Designing an antibody against a PemK/MazF family toxin

A loop cysteine, flanked by a tyrosine and a glutamine, marks this site on a PemK/MazF family toxin from a type II toxin-antitoxin system. The binder is an antibody Fv. All structures and effects on binding here are computed rather than measured, so they may be mistaken.

Target sequence: MTYNNVFTHRKDRIYCQPHFFILNKGNNSGKPLKEPCPNCFVITVKTDEEAENLYWIALSLWKSKLWHQYLIGSVIPFIRLNDFKSTFRNKVISIYKEHNKHLENVEKLNKFEDLKSIYNKNIDAIERIKAAILQYYI

Starting antibody: VH: QITLKESGPTLVKPTQTLTLTCTFSGFSLSTSGVRVSWIRQPPGKALEWLALIDSSGNTANNPSLKSRLTVTKDTSKNQVVLTMTNMDPVDTATYYCARSLLYTYSEYWGQGTLVTVSS VL: DIQMTQSPSSLSTSVGDRVTITCRASQGDDTSVAWYQQKPGKAPKLLIYEDSKLQSGVASRFSGSGSGTDFTFTISSLQPEDVATYFCQQRSVQTITFGQGTKLEIK

Co-folded model of the target and the binder:
Amino acid sequence: MTYNNVFTHRKDRIYCQPHFFILNKGNNSGKPLKEPCPNCFVITVKTDEEAENLYWIALSLWKSKLWHQYLIGSVIPFIRLNDFKSTFRNKVISIYKEHNKHLENVEKLNKFEDLKSIYNKNIDAIERIKAAILQYYI
Amino acid sequence: QITLKESGPTLVKPTQTLTLTCTFSGFSLSTSGVRVSWIRQPPGKALEWLALIDSSGNTANNPSLKSRLTVTKDTSKNQVVLTMTNMDPVDTATYYCARSLLYTYSEYWGQGTLVTVSS
Amino acid sequence: DIQMTQSPSSLSTSVGDRVTITCRASQGDDTSVAWYQQKPGKAPKLLIYEDSKLQSGVASRFSGSGSGTDFTFTISSLQPEDVATYFCQQRSVQTITFGQGTKLEIK
């Protein structure tokens, strides 16, 4: 477990170390991303395994709505770099104390996300069928 | 099977521009996470990383060579092209292209091409 | 400027001996290392990545270890086909750096 480097992503920059991104603007601030965007932080780490572990921690923290308390700005909310760095670091340290529990939870969350995706696909198909039937009245 | 092969001139005069082409098969640059690097090795000396290009067309160049290097790709031809300006005899080396997946560890290398810079 | 200092620069030893090669990163405790073998007239071959992970198809007598700034590559029992030059490689956020190389020969 190594301490990660967190800094603001700059346009068209690429990184030679394992990394992922954190959205830093809008109501979804704190969301981890696999691809960069104009308004994101980048987190670089030593190994692919560390990147994957930290990505899931970031995803779990975002899904738990942790970052809502740090949003500032009345029109377009955002998270400041230093607030993200200090809070994320503290949460990572805490979660790594029960690392096996974290990995088990990630596996469960992945299975539920897959299941949710299947149900949403089925809901979309049903709505298409309903729309096709209703065309009769238009 | 993944392969890479370097092609281009083997002799270049000082001040001229070198253009090398890496032709590859068994993978696509359009695949997320794929990178192609250029690395050179002067005779009897250490490897030196020159540049890389990723699947989105973004590049990184060795800062010690600054503006001498340009890397481009042609995904439809499975090619990556290195251009190096203002060649000097100290640039005499074997030039390799290599594929990396997962952040610049080069798993597959071309055989290399020796480029000699002399009058 | 981050450099990889590799030692020794050359090594001559006997078949069956244990071989140890080291690399030191000049700065940065967030560095991982790869090790390459280059036989005469051939392109380098990746042996070890992320400090200690063995590349697929590489013999188990090759191993890597280390952390922080100090990294070690080991051949547990030298074979005749292991005559080569060995390079370490590190990566920083934006650059890739190779060690100077270790030429391994058999007495």

Numbering runs sequentially along each chain. Antibody residues are marked heavy or light, and all others belong to the target. Each mutant is made from and compared with the baseline, the best design so far.

1. Problem: What does heavy N58L, an amide exchanged for a hydrocarbon in CDR-H2, do? Solution: It is predicted to strengthen binding and becomes the baseline. Heavy Asn58 only grazes Asp12 and Ile14, whereas leucine rests against both. Better nonpolar contact probably outweighs the loss of the light Asp30 backbone hydrogen bond to Gln17.

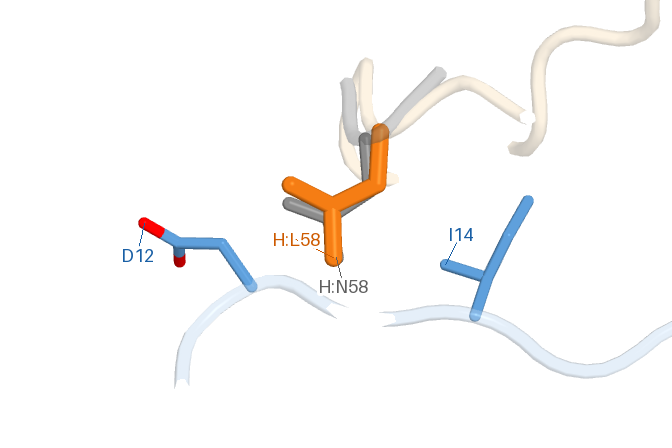
Heavy N58L beside Asp12 and Ile14, with the old side chain gray, the new one orange and target residues blue. Each close-up shows one of several predicted models, with close polar atoms joined by dashes; the discussion ignores those that don't recur across predictions.

2. Problem: How do heavy T104L in CDR-H3 and light R91G in CDR-L3 fare together? Solution: The pair is computed to be strongly unfavorable. In the baseline, heavy Thr104 hydrogen-bonds to the Cys16 backbone, while light Arg91 lies against Gln17 and Pro18 and bonds to the Lys46 backbone. Neither replacement offers a polar side chain, but the mutant has no reliable modelled pose to show the cause.

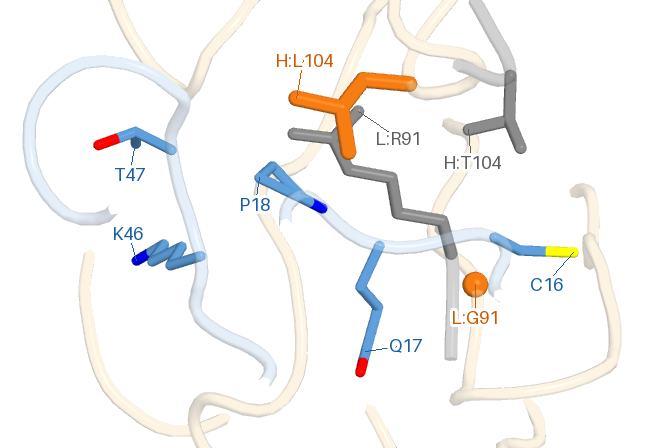
Light R91G and heavy T104L near Cys16, Gln17, Pro18 and Lys46.

3. Problem: What if tyrosines enter CDR-H3 and CDR-L3 through heavy L102Y and light V93Y? Solution: Binding is predicted to weaken greatly. Heavy Leu102 normally touches Asp48, and light Val93 sits against Phe7 and Tyr15 while pairing backbones with Cys16. The rings may be too bulky, though the mutant cannot be placed with confidence and neither change can be singled out.

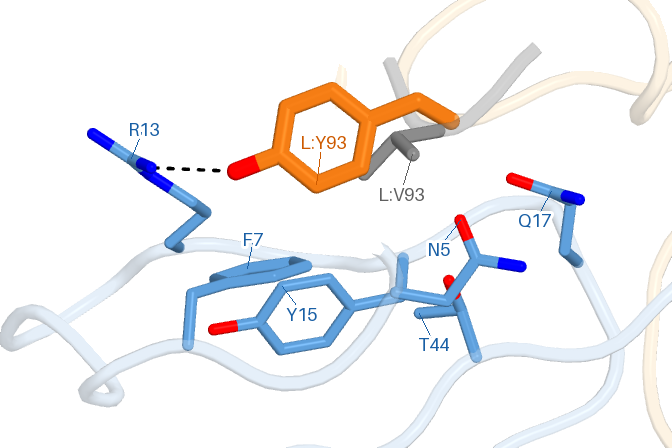
Light V93Y with target residues including Phe7, Arg13 and Tyr15.

4. Problem: What follows from heavy S56K in CDR-H2 with light S32A in CDR-L1? Solution: This mutant is computed to be favorable, and both changes carry forward. Heavy Ser56 has no lasting contact, but the longer, positive lysine reaches Glu35 to form a salt bridge. Light Ala32 gives up serine's hydrogen bond to the Lys46 backbone yet stays against that residue. The bridge is a plausible benefit, although either change could be responsible.

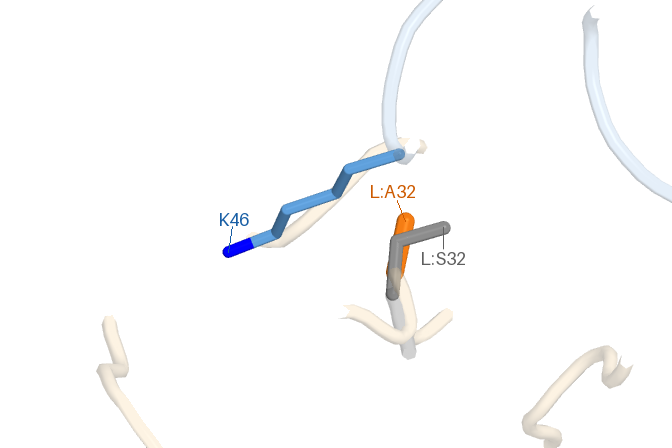
Light S32A next to Lys46.

5. Problem: How does the design respond to heavy T104S in CDR-H3 and light D30N in CDR-L1? Solution: Together they are predicted to strengthen binding, and they join the baseline. Heavy Thr104 by now only leans on Cys16, and serine recovers the hydrogen bond to its backbone. Light Asp30 merely brushes the target, whereas asparagine bonds to the Tyr3 backbone, contacts Lys46 and bonds through its own backbone to Gln17. An amide can donate a hydrogen bond where a carboxylate cannot, which may explain part of the shared gain.

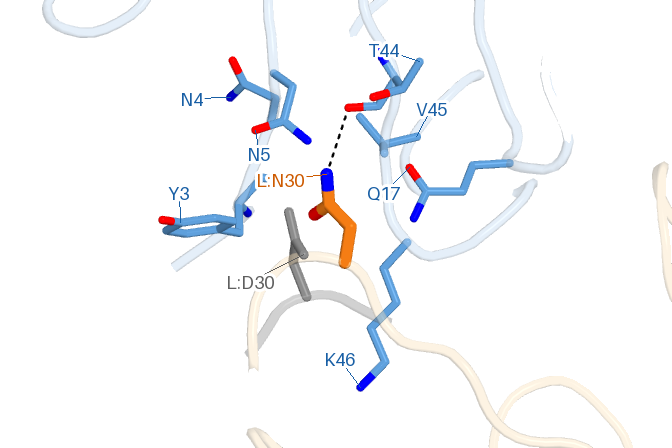
Light D30N among Tyr3, Asn5, Gln17 and Lys46.

6. Problem: What happens with heavy S104K and light N30D at those same positions? Solution: The combination is computed to be highly unfavorable. Heavy Lys104 leaves Cys16 and hardly reaches Asp48, while light Asp30 loses the bonds to Tyr3 and Gln17. Light Glu50 also ends up near the similarly charged Asp48. Lost hydrogen bonding at both positions probably contributes.

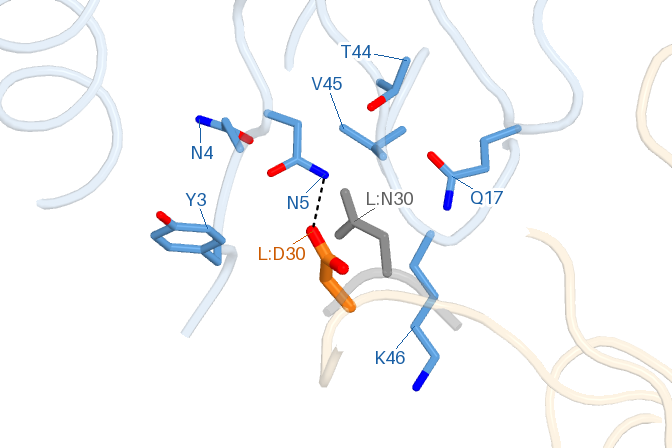
Light N30D among Tyr3, Asn5, Gln17 and Lys46.

7. Problem: What is the effect of heavy R35S alone, in CDR-H1? Solution: It is predicted to weaken binding. Arginine hydrogen-bonds to the Tyr15 backbone, while serine makes no stable contact, presumably for lack of reach. Heavy Ser104 also loses its hold on Cys16, suggesting that the arginine helps position this target loop.

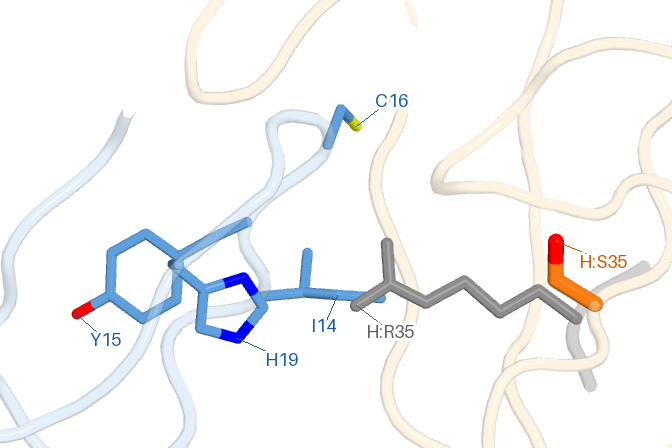
Heavy R35S with Ile14, Tyr15, Cys16 and His19.

8. Problem: Where do heavy R35M in CDR-H1 and heavy Y103F in CDR-H3 lead? Solution: The result is computed to be very unfavorable. Methionine settles against Ile14 but cannot replace arginine's bond to the Tyr15 backbone. Phenylalanine keeps tyrosine's contacts with Gln17, Pro18 and His19. Mutant 7 makes the missing arginine a likely cause, though a cost from removing the tyrosine hydroxyl remains possible.

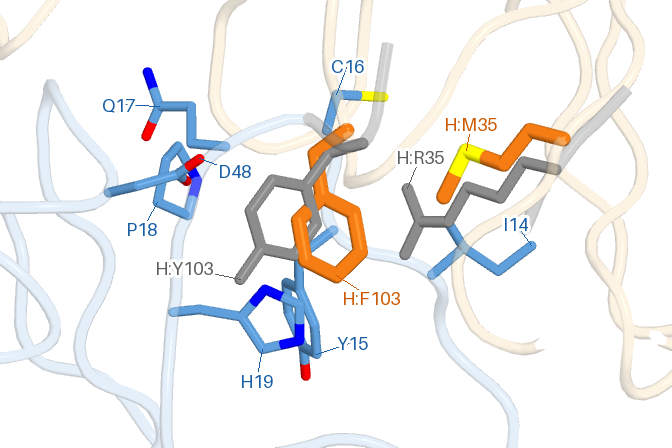
Heavy Y103F and heavy R35M around Ile14, Tyr15, Gln17, Pro18 and His19.

9. Problem: What comes of heavy L58N in CDR-H2 plus light R91N in CDR-L3? Solution: These changes are predicted to weaken binding. Heavy Asn58 keeps contact with Asp12 but lets go of Ile14. Light Asn91 gains a bond to the Cys16 backbone while giving up arginine's packing against Gln17 and Pro18 and its bond to Lys46. Reversing mutant 1 probably costs something, so the light chain's share is uncertain.

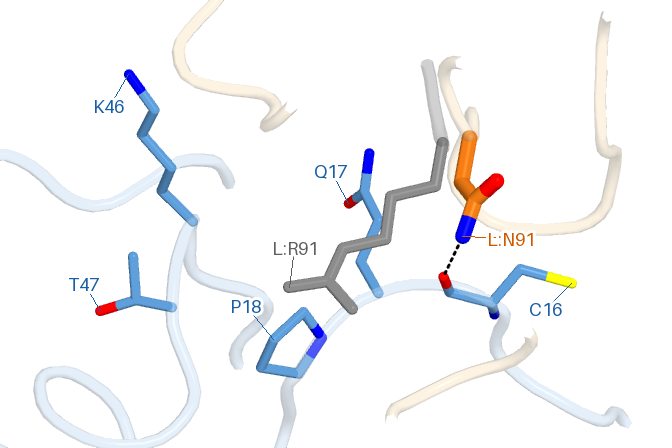
Light R91N near Cys16, Gln17, Pro18 and Lys46.

10. Problem: How does light D29N, which removes a charge from CDR-L1, fare? Solution: It is computed to be roughly neutral, and the baseline stays. Aspartate only skims Asn5 and Gln17, and asparagine finds no steady partner, so there seems little to lose or gain.

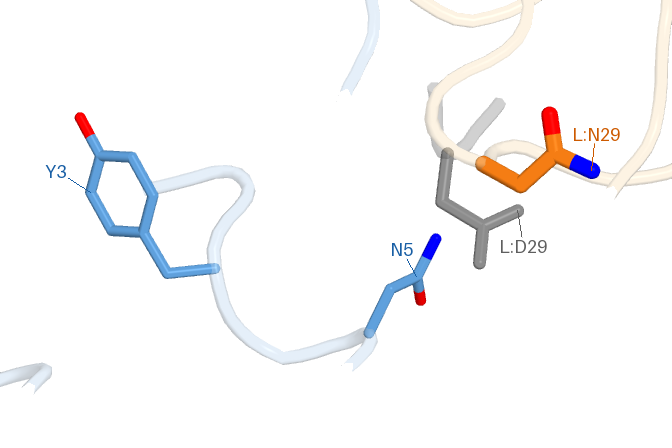
Light D29N beside Tyr3 and Asn5.

11. Problem: What does a larger side chain in CDR-H2, heavy A60L, bring? Solution: Predicted binding is about the same, and the change is not kept. Alanine and leucine both touch Ile14. New contacts appear elsewhere, including a bond from light Gln94 to the Ile14 backbone, and it is unclear why they yield no gain.

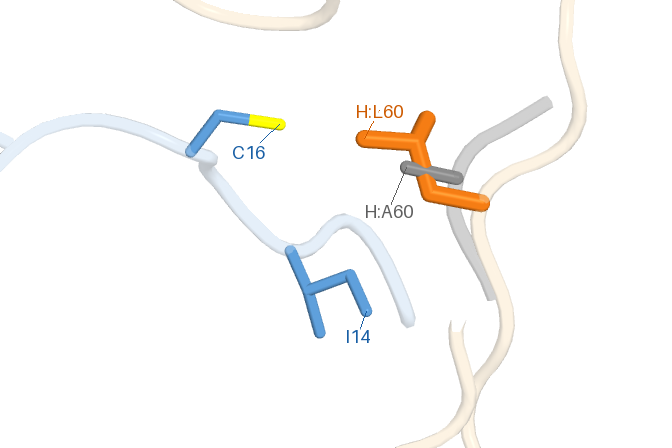
Heavy A60L beside Ile14 and Cys16.

12. Problem: What if heavy S104K in CDR-H3 is paired with light R91N in CDR-L3? Solution: The mutant is computed to be unfavorable. Heavy Lys104 now forms a salt bridge with Asp48, but serine's bond to the Cys16 backbone is gone. Light Asn91 bonds to that backbone instead, again giving up arginine's contacts with Pro18 and Lys46. The new interactions apparently do not repay the losses.

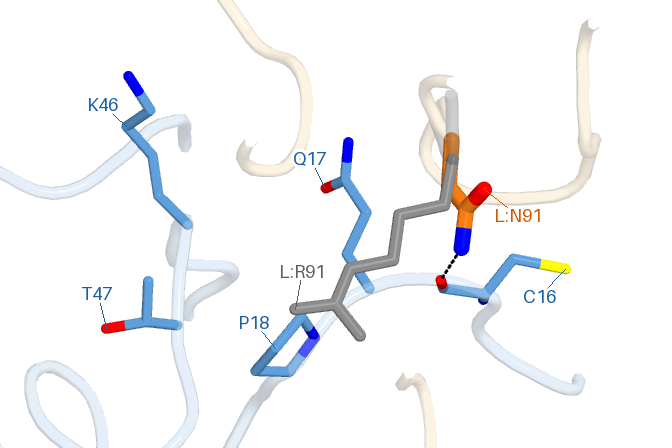
Light R91N with Cys16, Gln17, Pro18, Lys46 and Thr47.

13. Problem: How do heavy S104M in CDR-H3 and light A32W in CDR-L1 behave? Solution: They are predicted to weaken binding sharply. The small baseline residues lie directly against Cys16 and Lys46 respectively, so larger ones may crowd the interface. With no dependable structure for the mutant complex, this remains a guess.

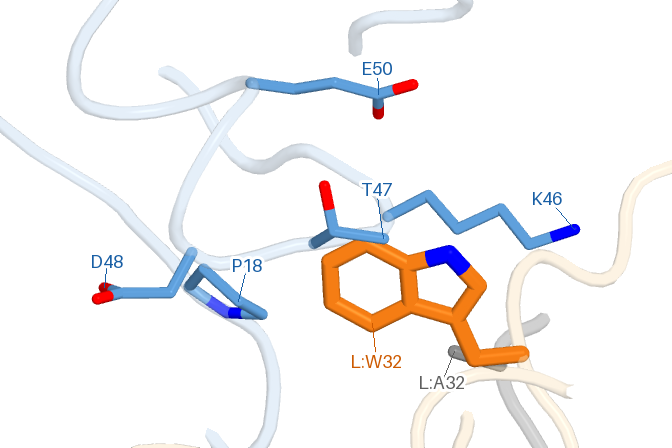
Light A32W laid onto the earlier design's pose, near Pro18, Lys46, Thr47 and Asp48.

14. Problem: What does a charge reversal in CDR-L2, light E50K, do? Solution: It is computed to be strongly unfavorable. Lysine forms salt bridges with Asp48 and Glu49, replacing glutamate's contact with Thr47 and hydrogen bond to the Asp48 backbone. Meanwhile heavy Leu102 loses Asp48 and heavy Ser104 loses Cys16. Matching charges locally appears to disturb the wider fit.

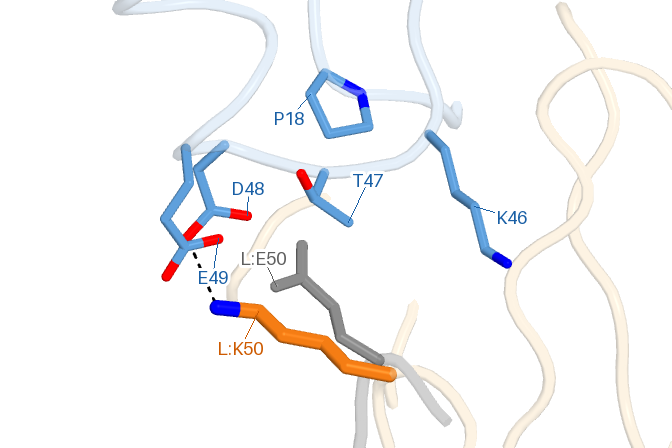
Light E50K near Thr47, Asp48 and Glu49.

15. Problem: What results from light D29S in CDR-L1? Solution: Binding is predicted to be essentially unchanged, so the baseline stands. A faint touch on Tyr3 replaces faint touches on Asn5 and Gln17. As with mutant 10, the position looks peripheral.

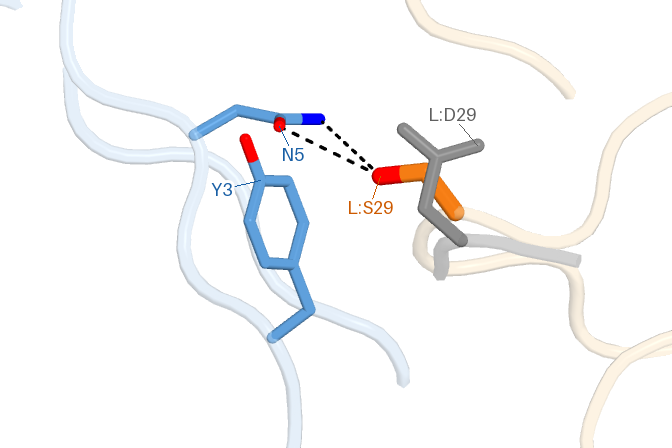
Light D29S beside Tyr3 and Asn5.

The best design overall is mutant 5, which carries heavy S56K, N58L and T104S with light D30N and S32A. Together these are predicted to strengthen binding greatly over the start.

Final antibody: VH: QITLKESGPTLVKPTQTLTLTCTFSGFSLSTSGVRVSWIRQPPGKALEWLALIDSKGLTANNPSLKSRLTVTKDTSKNQVVLTMTNMDPVDTATYYCARSLLYSYSEYWGQGTLVTVSS VL: DIQMTQSPSSLSTSVGDRVTITCRASQGDNTAVAWYQQKPGKAPKLLIYEDSKLQSGVASRFSGSGSGTDFTFTISSLQPEDVATYFCQQRSVQTITFGQGTKLEIK

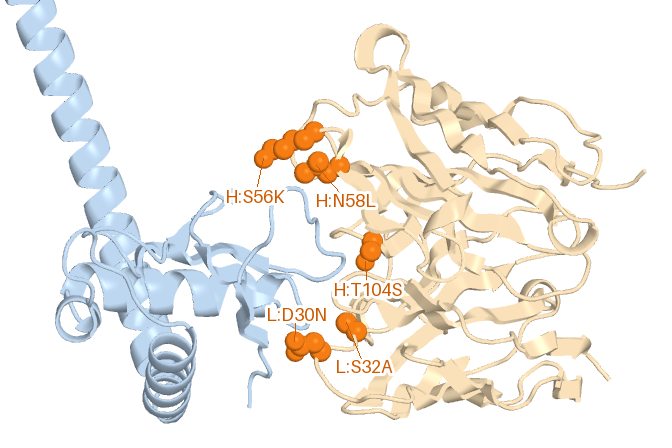
The final complex, with the target pale blue, the antibody pale orange and side chains that differ from the start as orange spheres.

The predictions favor a binder that hydrogen-bonds to the backbone of the target's loops: heavy Arg35 to Tyr15, heavy Ser104 and the light Val93 backbone to Cys16, light Asn30 to Tyr3, and light Arg91 to Lys46. Light Glu50 does the same at Asp48, in a helix. Around these bonds they favor leucine at heavy 58 against Ile14, and retain heavy Tyr103 across Gln17, Pro18 and His19. Salt bridges run from heavy Lys56 to Glu35 and from light Asp51 to Lys46. Single changes support the choices at heavy 35, heavy 58 and light 50, while the rest depend on paired changes or modelled contacts.

Light 29 and heavy 60 tolerate the replacements tried. The predictions argue for keeping heavy 104 and light 32 small, and against replacing the interface arginines, adding tyrosines at heavy 102 and light 93 together, or trading bonds to the target backbone for salt bridges with Asp48.